Engineer: The surface in question belongs to the Bro-N domain-containing protein from Bacillus. It is built mainly from helices, with a few loop residues and one strand residue at its margins, and a 68-residue minibinder covers it. These are the two chains.

Target sequence: MNLHKDRNLNATDIKKYFSFLYNDKQIRVVLTTSNQFLFVGYDIGKNAIGIKNPYSLIENMDNRSKYSAVITFNQDINPQRYILVDLEGLHHMVYRARKVKVNRLDFIHWAISIEKNIL

Starting binder sequence: MSAVEKLLDEVIRLAEDAARRARNEEDREYFRQAAELLRKIKESGEYKVNTQNSLKAFRDFIIEYARQ

A model of the two together, with the target as the first chain:
Amino acid sequence: MNLHKDRNLNATDIKKYFSFLYNDKQIRVVLTTSNQFLFVGYDIGKNAIGIKNPYSLIENMDNRSKYSAVITFNQDINPQRYILVDLEGLHHMVYRARKVKVNRLDFIHWAISIEKNIL
Amino acid sequence: MSAVEKLLDEVIRLAEDAARRARNEEDREYFRQAAELLRKIKESGEYKVNTQNSLKAFRDFIIEYARQ
């Protein structure tokens, strides 16, 4: 039996949108009305970890760590559907990436710094 | 001791335990380095600002690793 809840976010569930730089590359983040940080999964995989095509890594993540939302970030021409990952999902991405010799524990420290700067 | 300080101590202990029980050298080094990072955060006092969500997420990740 599947007990999962719908993980779609509406625009009203997001109270702040951010575009941070990590090593001069964009990491897009949202803050939900419940004070949860969600990260654009593609940005983590490509820009933080350095995987050219992180789609497989994101698809293989536990659904409990993923959200889907239609968002228009400042750089977007049109609304797009983004897969967002929570902080636990971020740790899973970094852990799995270590096997391809890309280990970004310094990115975890950066993510902690975002929390203290926003909240 | 504050709730955040207690959480940080717990996560450090869990990372050190995960390193000792690691299934391979890569995991041992990963968790050893993570514990070192967290001890540096503790020494600097960076945990005293809002960091609970990040620490809780890391705790839950380590617990999941240990269950495998």

What does the binder meet there?

Analyst: A mixed surface. The target offers aromatic and histidine side chains (His91, His92, Tyr95, His109), nonpolar ones (Leu87, Leu105, Ile112), and charges of both signs (Glu88, Glu115, Lys116). The binder's helix 2 faces Tyr95, Leu105 and His109, its helix 3 runs along Glu88, His91 and Ile112, and the loop between them sits near Lys116. The complexes are modelled, and the binding outcomes are computer estimates drawn from predicted interface scores; none has been measured. The starting design is the first reference.

Engineer: Start with p.Asp27Thr, in the binder's helix 2. It trades an acid for a smaller, neutral hydroxyl side chain.

Analyst: The substitution is far inferior by the score, so the reference stands. In the reference, the binder's Asp27 hydrogen-bonds to the target's Tyr95 and rests against its ring. With Thr27, the prediction no longer places the binder reliably, so there are no new contacts to compare. Losing the acid may matter, but the model cannot show how.

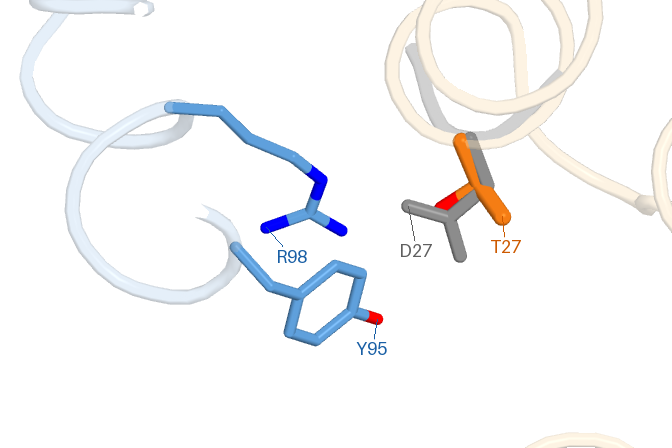
Close-up of p.Asp27Thr laid onto the earlier design's pose, with the old side chain in gray, the new one in orange, and the target's Tyr95 and Arg98 in blue. Dashes in these pictures mark polar contacts in a single prediction; a bond that most other predictions lack is treated as absent in the text.

Engineer: What about p.Asn50Asp, in the loop before helix 3? The size barely changes, but a neutral amide becomes an acid.

Analyst: Predicted affinity is much lower, and the reference is unchanged. Asn50 pairs backbone to backbone with the target's Lys116, and it also touches Leu119. The Asp50 version again has no trustworthy placement. The added charge is the obvious chemical difference, yet an acid near Lys116 need not be unfavorable, so the contacts leave this result unexplained.

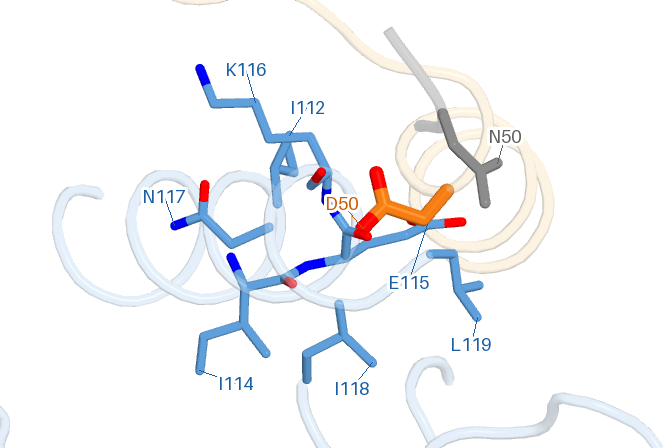
Close-up of p.Asn50Asp laid onto the earlier design's pose, with the target's Lys116 and Leu119 among the residues drawn.

Engineer: Then p.Asp60Asn, in helix 3. This one goes the other way, from acid to neutral amide.

Analyst: It comes out far ahead in the prediction and becomes the new reference. Asp60 sits close to the target's Glu88, negative beside negative. Asn60 is nearly the same size and lies against Glu88 without the charge. Relief of that repulsion is the likely reason. Elsewhere in the model, the binder's Asp27 gains a salt bridge with the target's Arg104, while Leu37 loses its contact with His109.

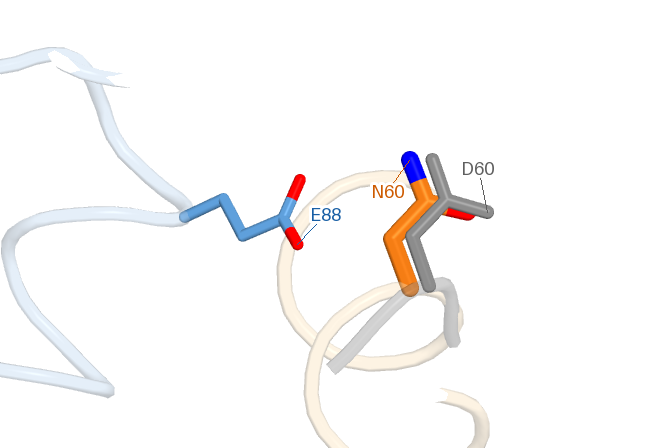
Close-up of p.Asp60Asn beside the target's Glu88.

Engineer: Now a pair on that reference: p.Ala34Val in helix 2 and p.Phe61Leu in helix 3.

Analyst: Together they are strongly disfavored by the calculation, and neither is kept. Position 34 only grazes the target near Leu105, before and after. Phe61 packs against the target's His91, His92 and Tyr95, and Leu61 still reaches all three. What Leu61 lacks is an aromatic ring, which may suit those neighbors better. Since the two substitutions arrive together, the blame cannot be assigned to either.

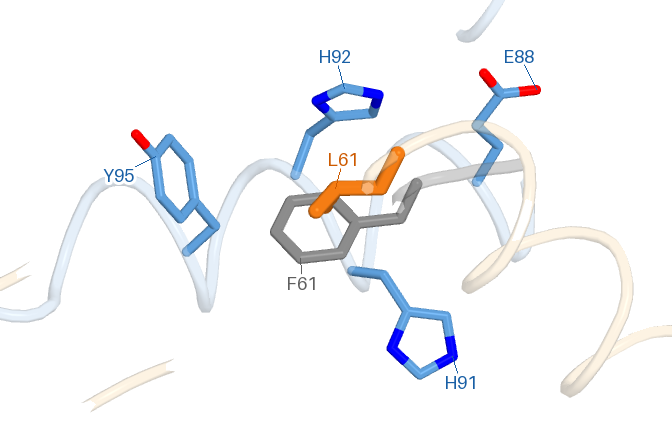
Close-up of p.Phe61Leu with the target's His91, His92 and Tyr95 among the residues drawn.

Engineer: And p.Glu46Asp, in the loop? The charge stays, and the side chain gets shorter.

Analyst: It is expected to be a weaker binder, by a plain margin, so Glu46 remains. Glu46 hydrogen-bonds to the target's His109. Asp46 gives that up and forms a salt bridge with Lys116 instead. The shorter acid probably cannot serve His109 as well, and the new ionic contact does not make up the difference in the prediction. The binder's Asp27 also loses its salt bridge with Arg104.

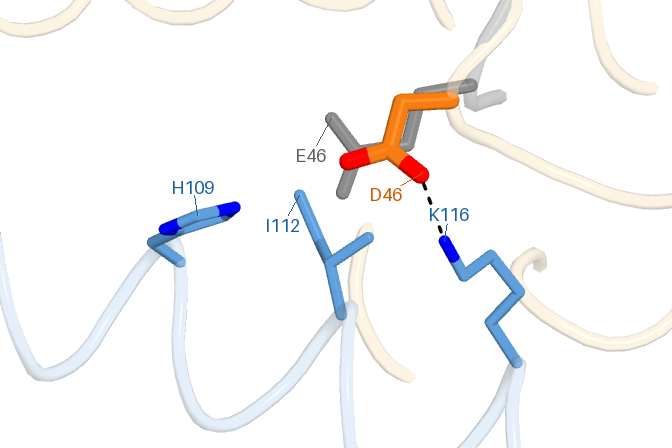
Close-up of p.Glu46Asp with the target's His109, Ile112 and Lys116.

Engineer: Consider p.Arg23Leu, in the loop ahead of helix 2. A long cation becomes a nonpolar side chain.

Analyst: The variant falls behind in the prediction, and the reference keeps Arg23. That arginine makes only a marginal approach to the target's Tyr95, and Leu23 has no steady contact at all. So little is lost at the interface that the contacts hardly account for the drop.

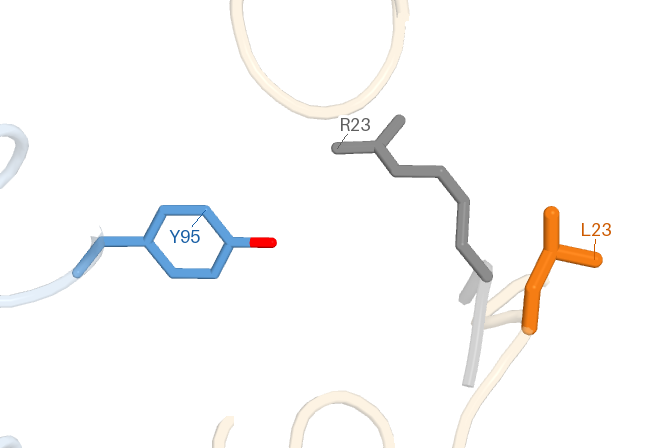
Close-up of p.Arg23Leu near the target's Tyr95.

Engineer: Next, p.Ser54Thr, near the start of helix 3. It keeps the hydroxyl and adds a methyl group.

Analyst: Predicted affinity falls a long way, and Ser54 stays. Its side chain hydrogen-bonds to Glu115 and to the backbone of Ala111, both in the target, and its own backbone also bonds to Glu115. Thr54 keeps the Glu115 bonds and the contact with Ile112 but loses Ala111 altogether. The extra bulk is a plausible cause, in a spot that seems to suit a small residue.

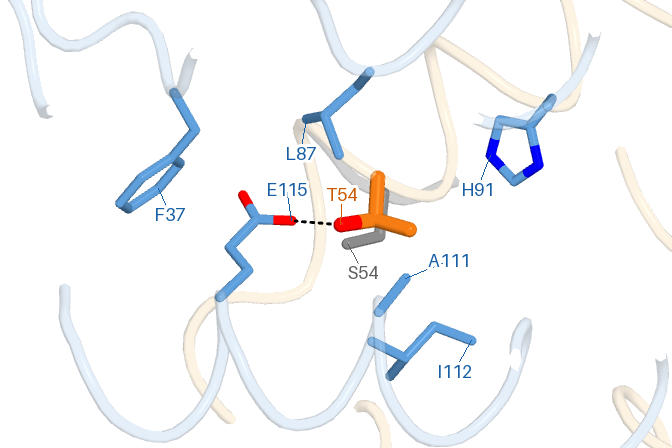
Close-up of p.Ser54Thr with the target's Ala111, Ile112 and Glu115 among the residues drawn.

Engineer: Further along helix 3 there is p.Tyr65Met, an aromatic ring exchanged for a flexible, nonpolar chain.

Analyst: This one is superior by the score, by a clear margin, and it joins p.Asp60Asn in the reference. Tyr65 and Met65 both pack on the target's Tyr95, so the listed contact does not change. A flexible nonpolar chain may simply suit that ring better. The binder's Tyr30 also gains contacts with Val94 and Tyr95, while Asp27 loses its salt bridge with Arg104 and Ser54 loses touch with Ala111.

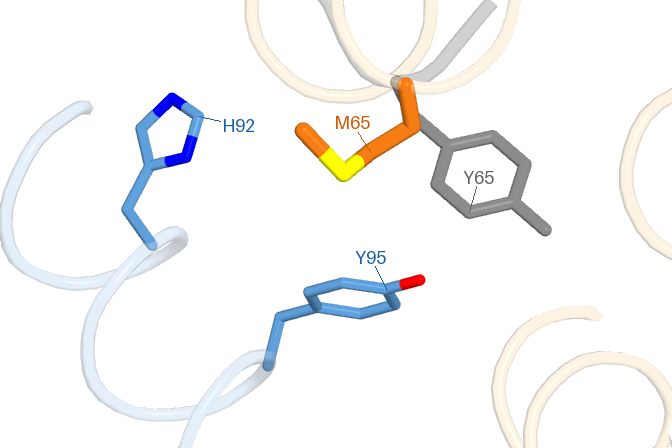
Close-up of p.Tyr65Met with the target's His92 and Tyr95.

Engineer: Back to helix 2, on the updated reference: p.Asp27Ser. Another small hydroxyl replaces the acid.

Analyst: The calculation puts it level with the reference, which is retained. Asp27 now has a salt bridge with the target's Arg98 as well as its hydrogen bond to Tyr95. Ser27 keeps only the hydrogen bond. The acid therefore looks dispensable here, which makes the round with Thr27 harder to explain by lost charge, although that round began from a different reference.

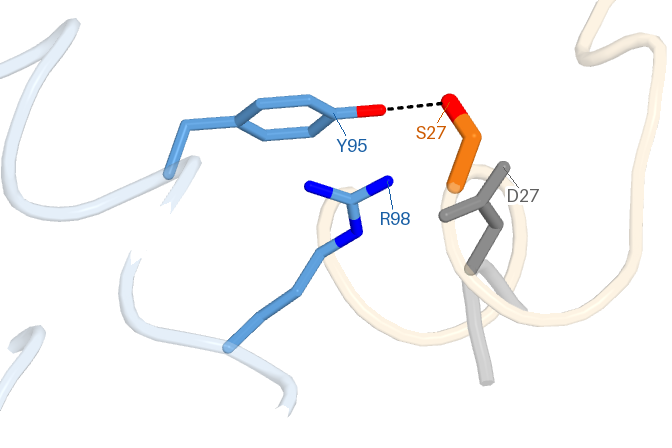
Close-up of p.Asp27Ser with the target's Tyr95 and Arg98.

Engineer: Does p.Phe61Met, tried alone, tell us more about that helix 3 position?

Analyst: It does. The variant is inferior by the score, plainly so, and Phe61 stays. Met61 touches the same target residues as Phe61: His91, His92 and Tyr95. Reaching them is evidently not enough. The likely difference is the aromatic ring, which neither Met nor Leu supplies.

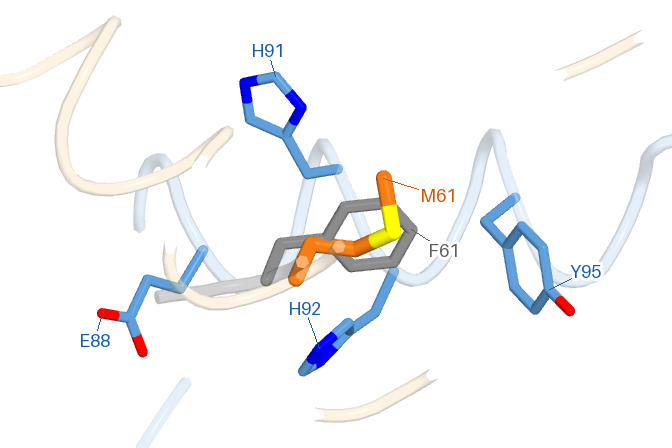
Close-up of p.Phe61Met with the target's His91, His92 and Tyr95 among the residues drawn.

Engineer: And p.Ser54Gln? The side chain is still polar, but much longer.

Analyst: It is expected to be a much weaker binder, so Ser54 is retained. Gln54 lies against the target's Leu87 and Ile112, but both of the hydrogen bonds to Glu115 disappear, the one from the backbone and the one from the side chain. As with Thr54, the larger residue does poorly, which again suggests that size is limited here.

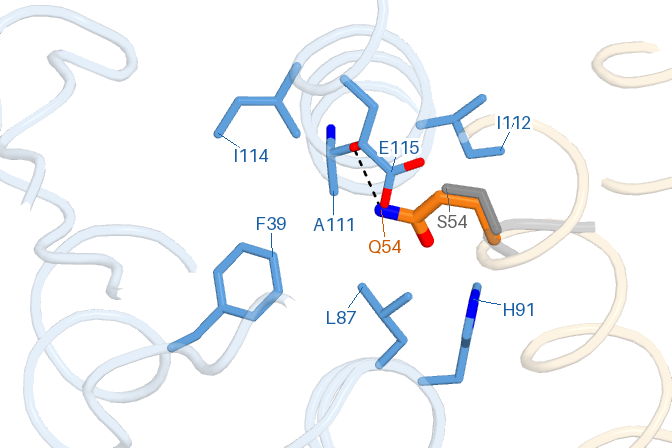
Close-up of p.Ser54Gln with the target's Leu87, Ile112 and Glu115 among the residues drawn.

Engineer: Take another pair: p.Tyr30Leu in helix 2 with p.Phe61Ser in helix 3. Both remove a ring.

Analyst: The pair lands far behind in the prediction, and the reference does not move. Tyr30 touches the target's Val94, Tyr95, Arg98 and Leu105, while Phe61 covers His91, His92 and Tyr95. With both replaced, the binder has no dependable position in the model. Losing so much aromatic surface is a reasonable explanation, but the round cannot separate the two.

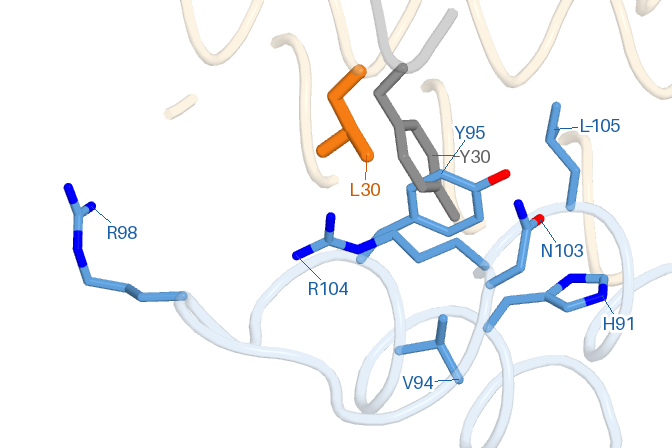
Close-up of p.Tyr30Leu with the target's Val94, Tyr95, Arg98 and Leu105 among the residues drawn.

Engineer: Next to the loop, p.Val49Gly comes together with p.Thr51Ile at the start of helix 3.

Analyst: The pair is favored by the calculation, by a clear margin, and both substitutions enter the reference. Position 49 merely brushes the target's Lys116 either way. Thr51 packs on Lys116, and Ile51 adds Ile112. A nonpolar side chain against Ile112 is a sensible source of the gain, though p.Val49Gly may contribute, since neither is tested alone.

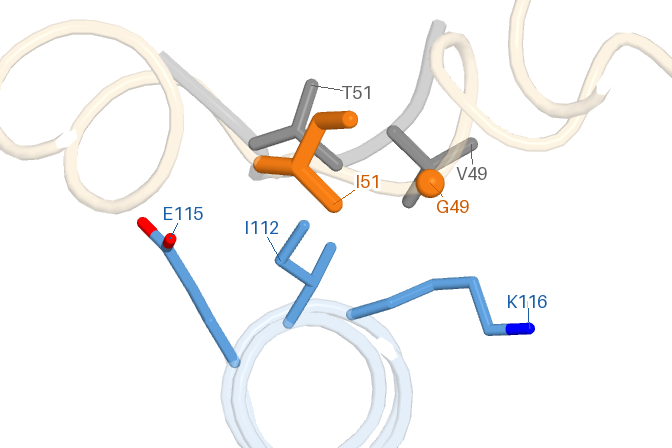
Close-up of p.Val49Gly and p.Thr51Ile with the target's Ile112, Glu115 and Lys116.

Engineer: With those in place, what does p.Asp27Ile do? It drops polarity entirely.

Analyst: Predicted affinity is essentially unchanged, and Asp27 is kept. Ile27 gives up the hydrogen bond to the target's Tyr95 and only skims Tyr95 and Arg98. Meanwhile, the binder's Tyr30 gains Val94 and Phe31 gains Tyr95, which may offset the loss.

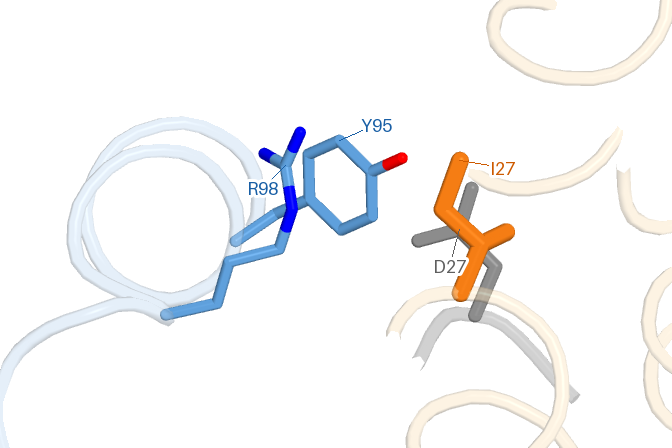
Close-up of p.Asp27Ile with the target's Tyr95 and Arg98.

Engineer: And p.Ile51Leu, which only reshapes the nonpolar side chain?

Analyst: Neither version comes out ahead, so Ile51 remains. Leu51 packs on the same target residues, Ile112 and Lys116. The two side chains are equal in size and both nonpolar, which fits the tie.

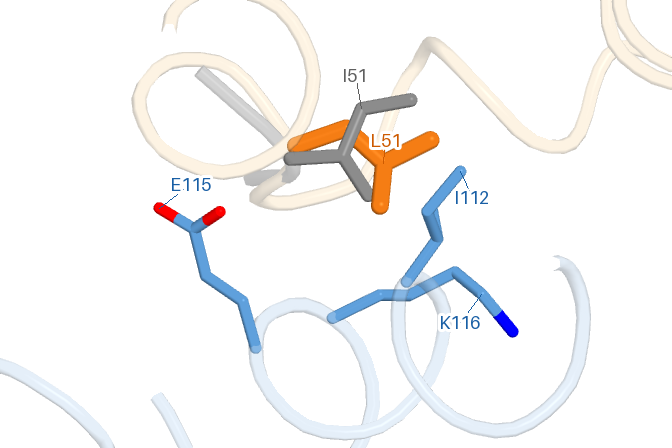
Close-up of p.Ile51Leu with the target's Ile112, Glu115 and Lys116.

Engineer: What about p.Gln33Phe, in helix 2, an amide replaced by a large ring?

Analyst: The score does not separate it from the reference, and Gln33 stays. Both side chains pack on the target's Leu105. The ring adds nonpolar surface but reaches no further target residue, so the lack of gain is unsurprising.

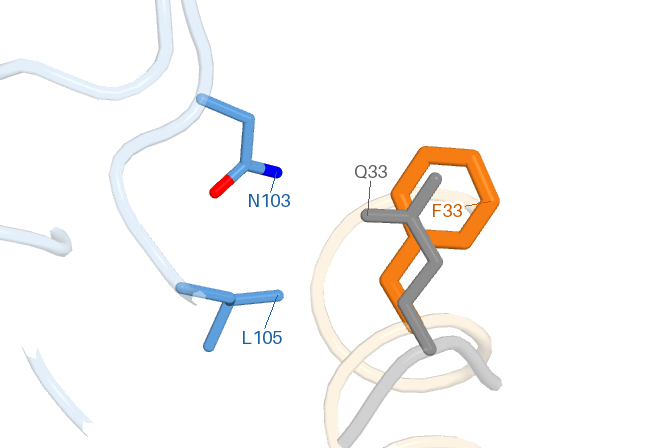
Close-up of p.Gln33Phe with the target's Asn103 and Leu105.

Engineer: Which design stands as the overall best, then?

Analyst: The one carrying p.Asp60Asn, p.Tyr65Met, p.Val49Gly and p.Thr51Ile. It is far superior to the starting design by the score, and its modelled pose is confident.

Final binder sequence: MSAVEKLLDEVIRLAEDAARRARNEEDREYFRQAAELLRKIKESGEYKGNIQNSLKAFRNFIIEMARQ

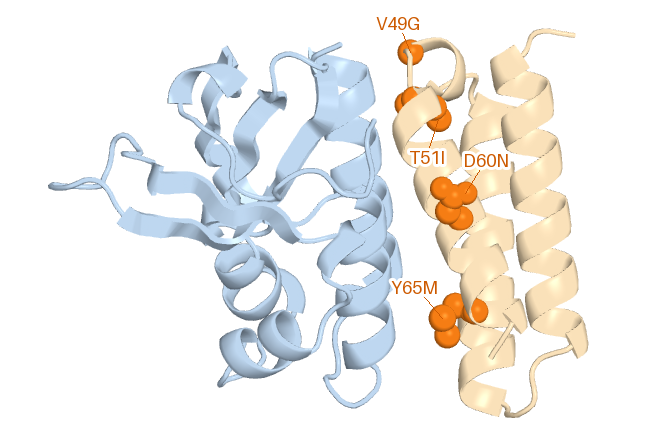
The whole final complex, with the target in pale blue, the binder in pale orange, and the side chains that differ from the start as orange spheres.

Engineer: So what does this target want from a binder?

Analyst: The predictions favor a ring at binder position 61, against the target's His91, His92 and Tyr95; Met alone is worse there, and Leu and Ser fail in pairs. Tyr30 probably matters too, but its only test is shared with position 61. At position 65, flexible, nonpolar Met is preferred to Tyr against Tyr95.

Near the target's Glu88, they favor a neutral side chain such as Asn60 and advise against an acid. At position 54 they favor small Ser, bonded to Glu115, over Thr or Gln. Glu46 does better than the shorter Asp beside His109 and Lys116. Position 51 accepts Ile or Leu against Ile112, although the gain over Thr comes with Gly49.

Other positions are less clear. Asn50 is best left alone, since Asp there is heavily penalized, and Arg23 is preferred to Leu for reasons the contacts do not show. Gln33 can become Phe without benefit. Position 27 tolerates Ser and Ile in later references, but Thr fares badly in the starting design, so caution is sensible there.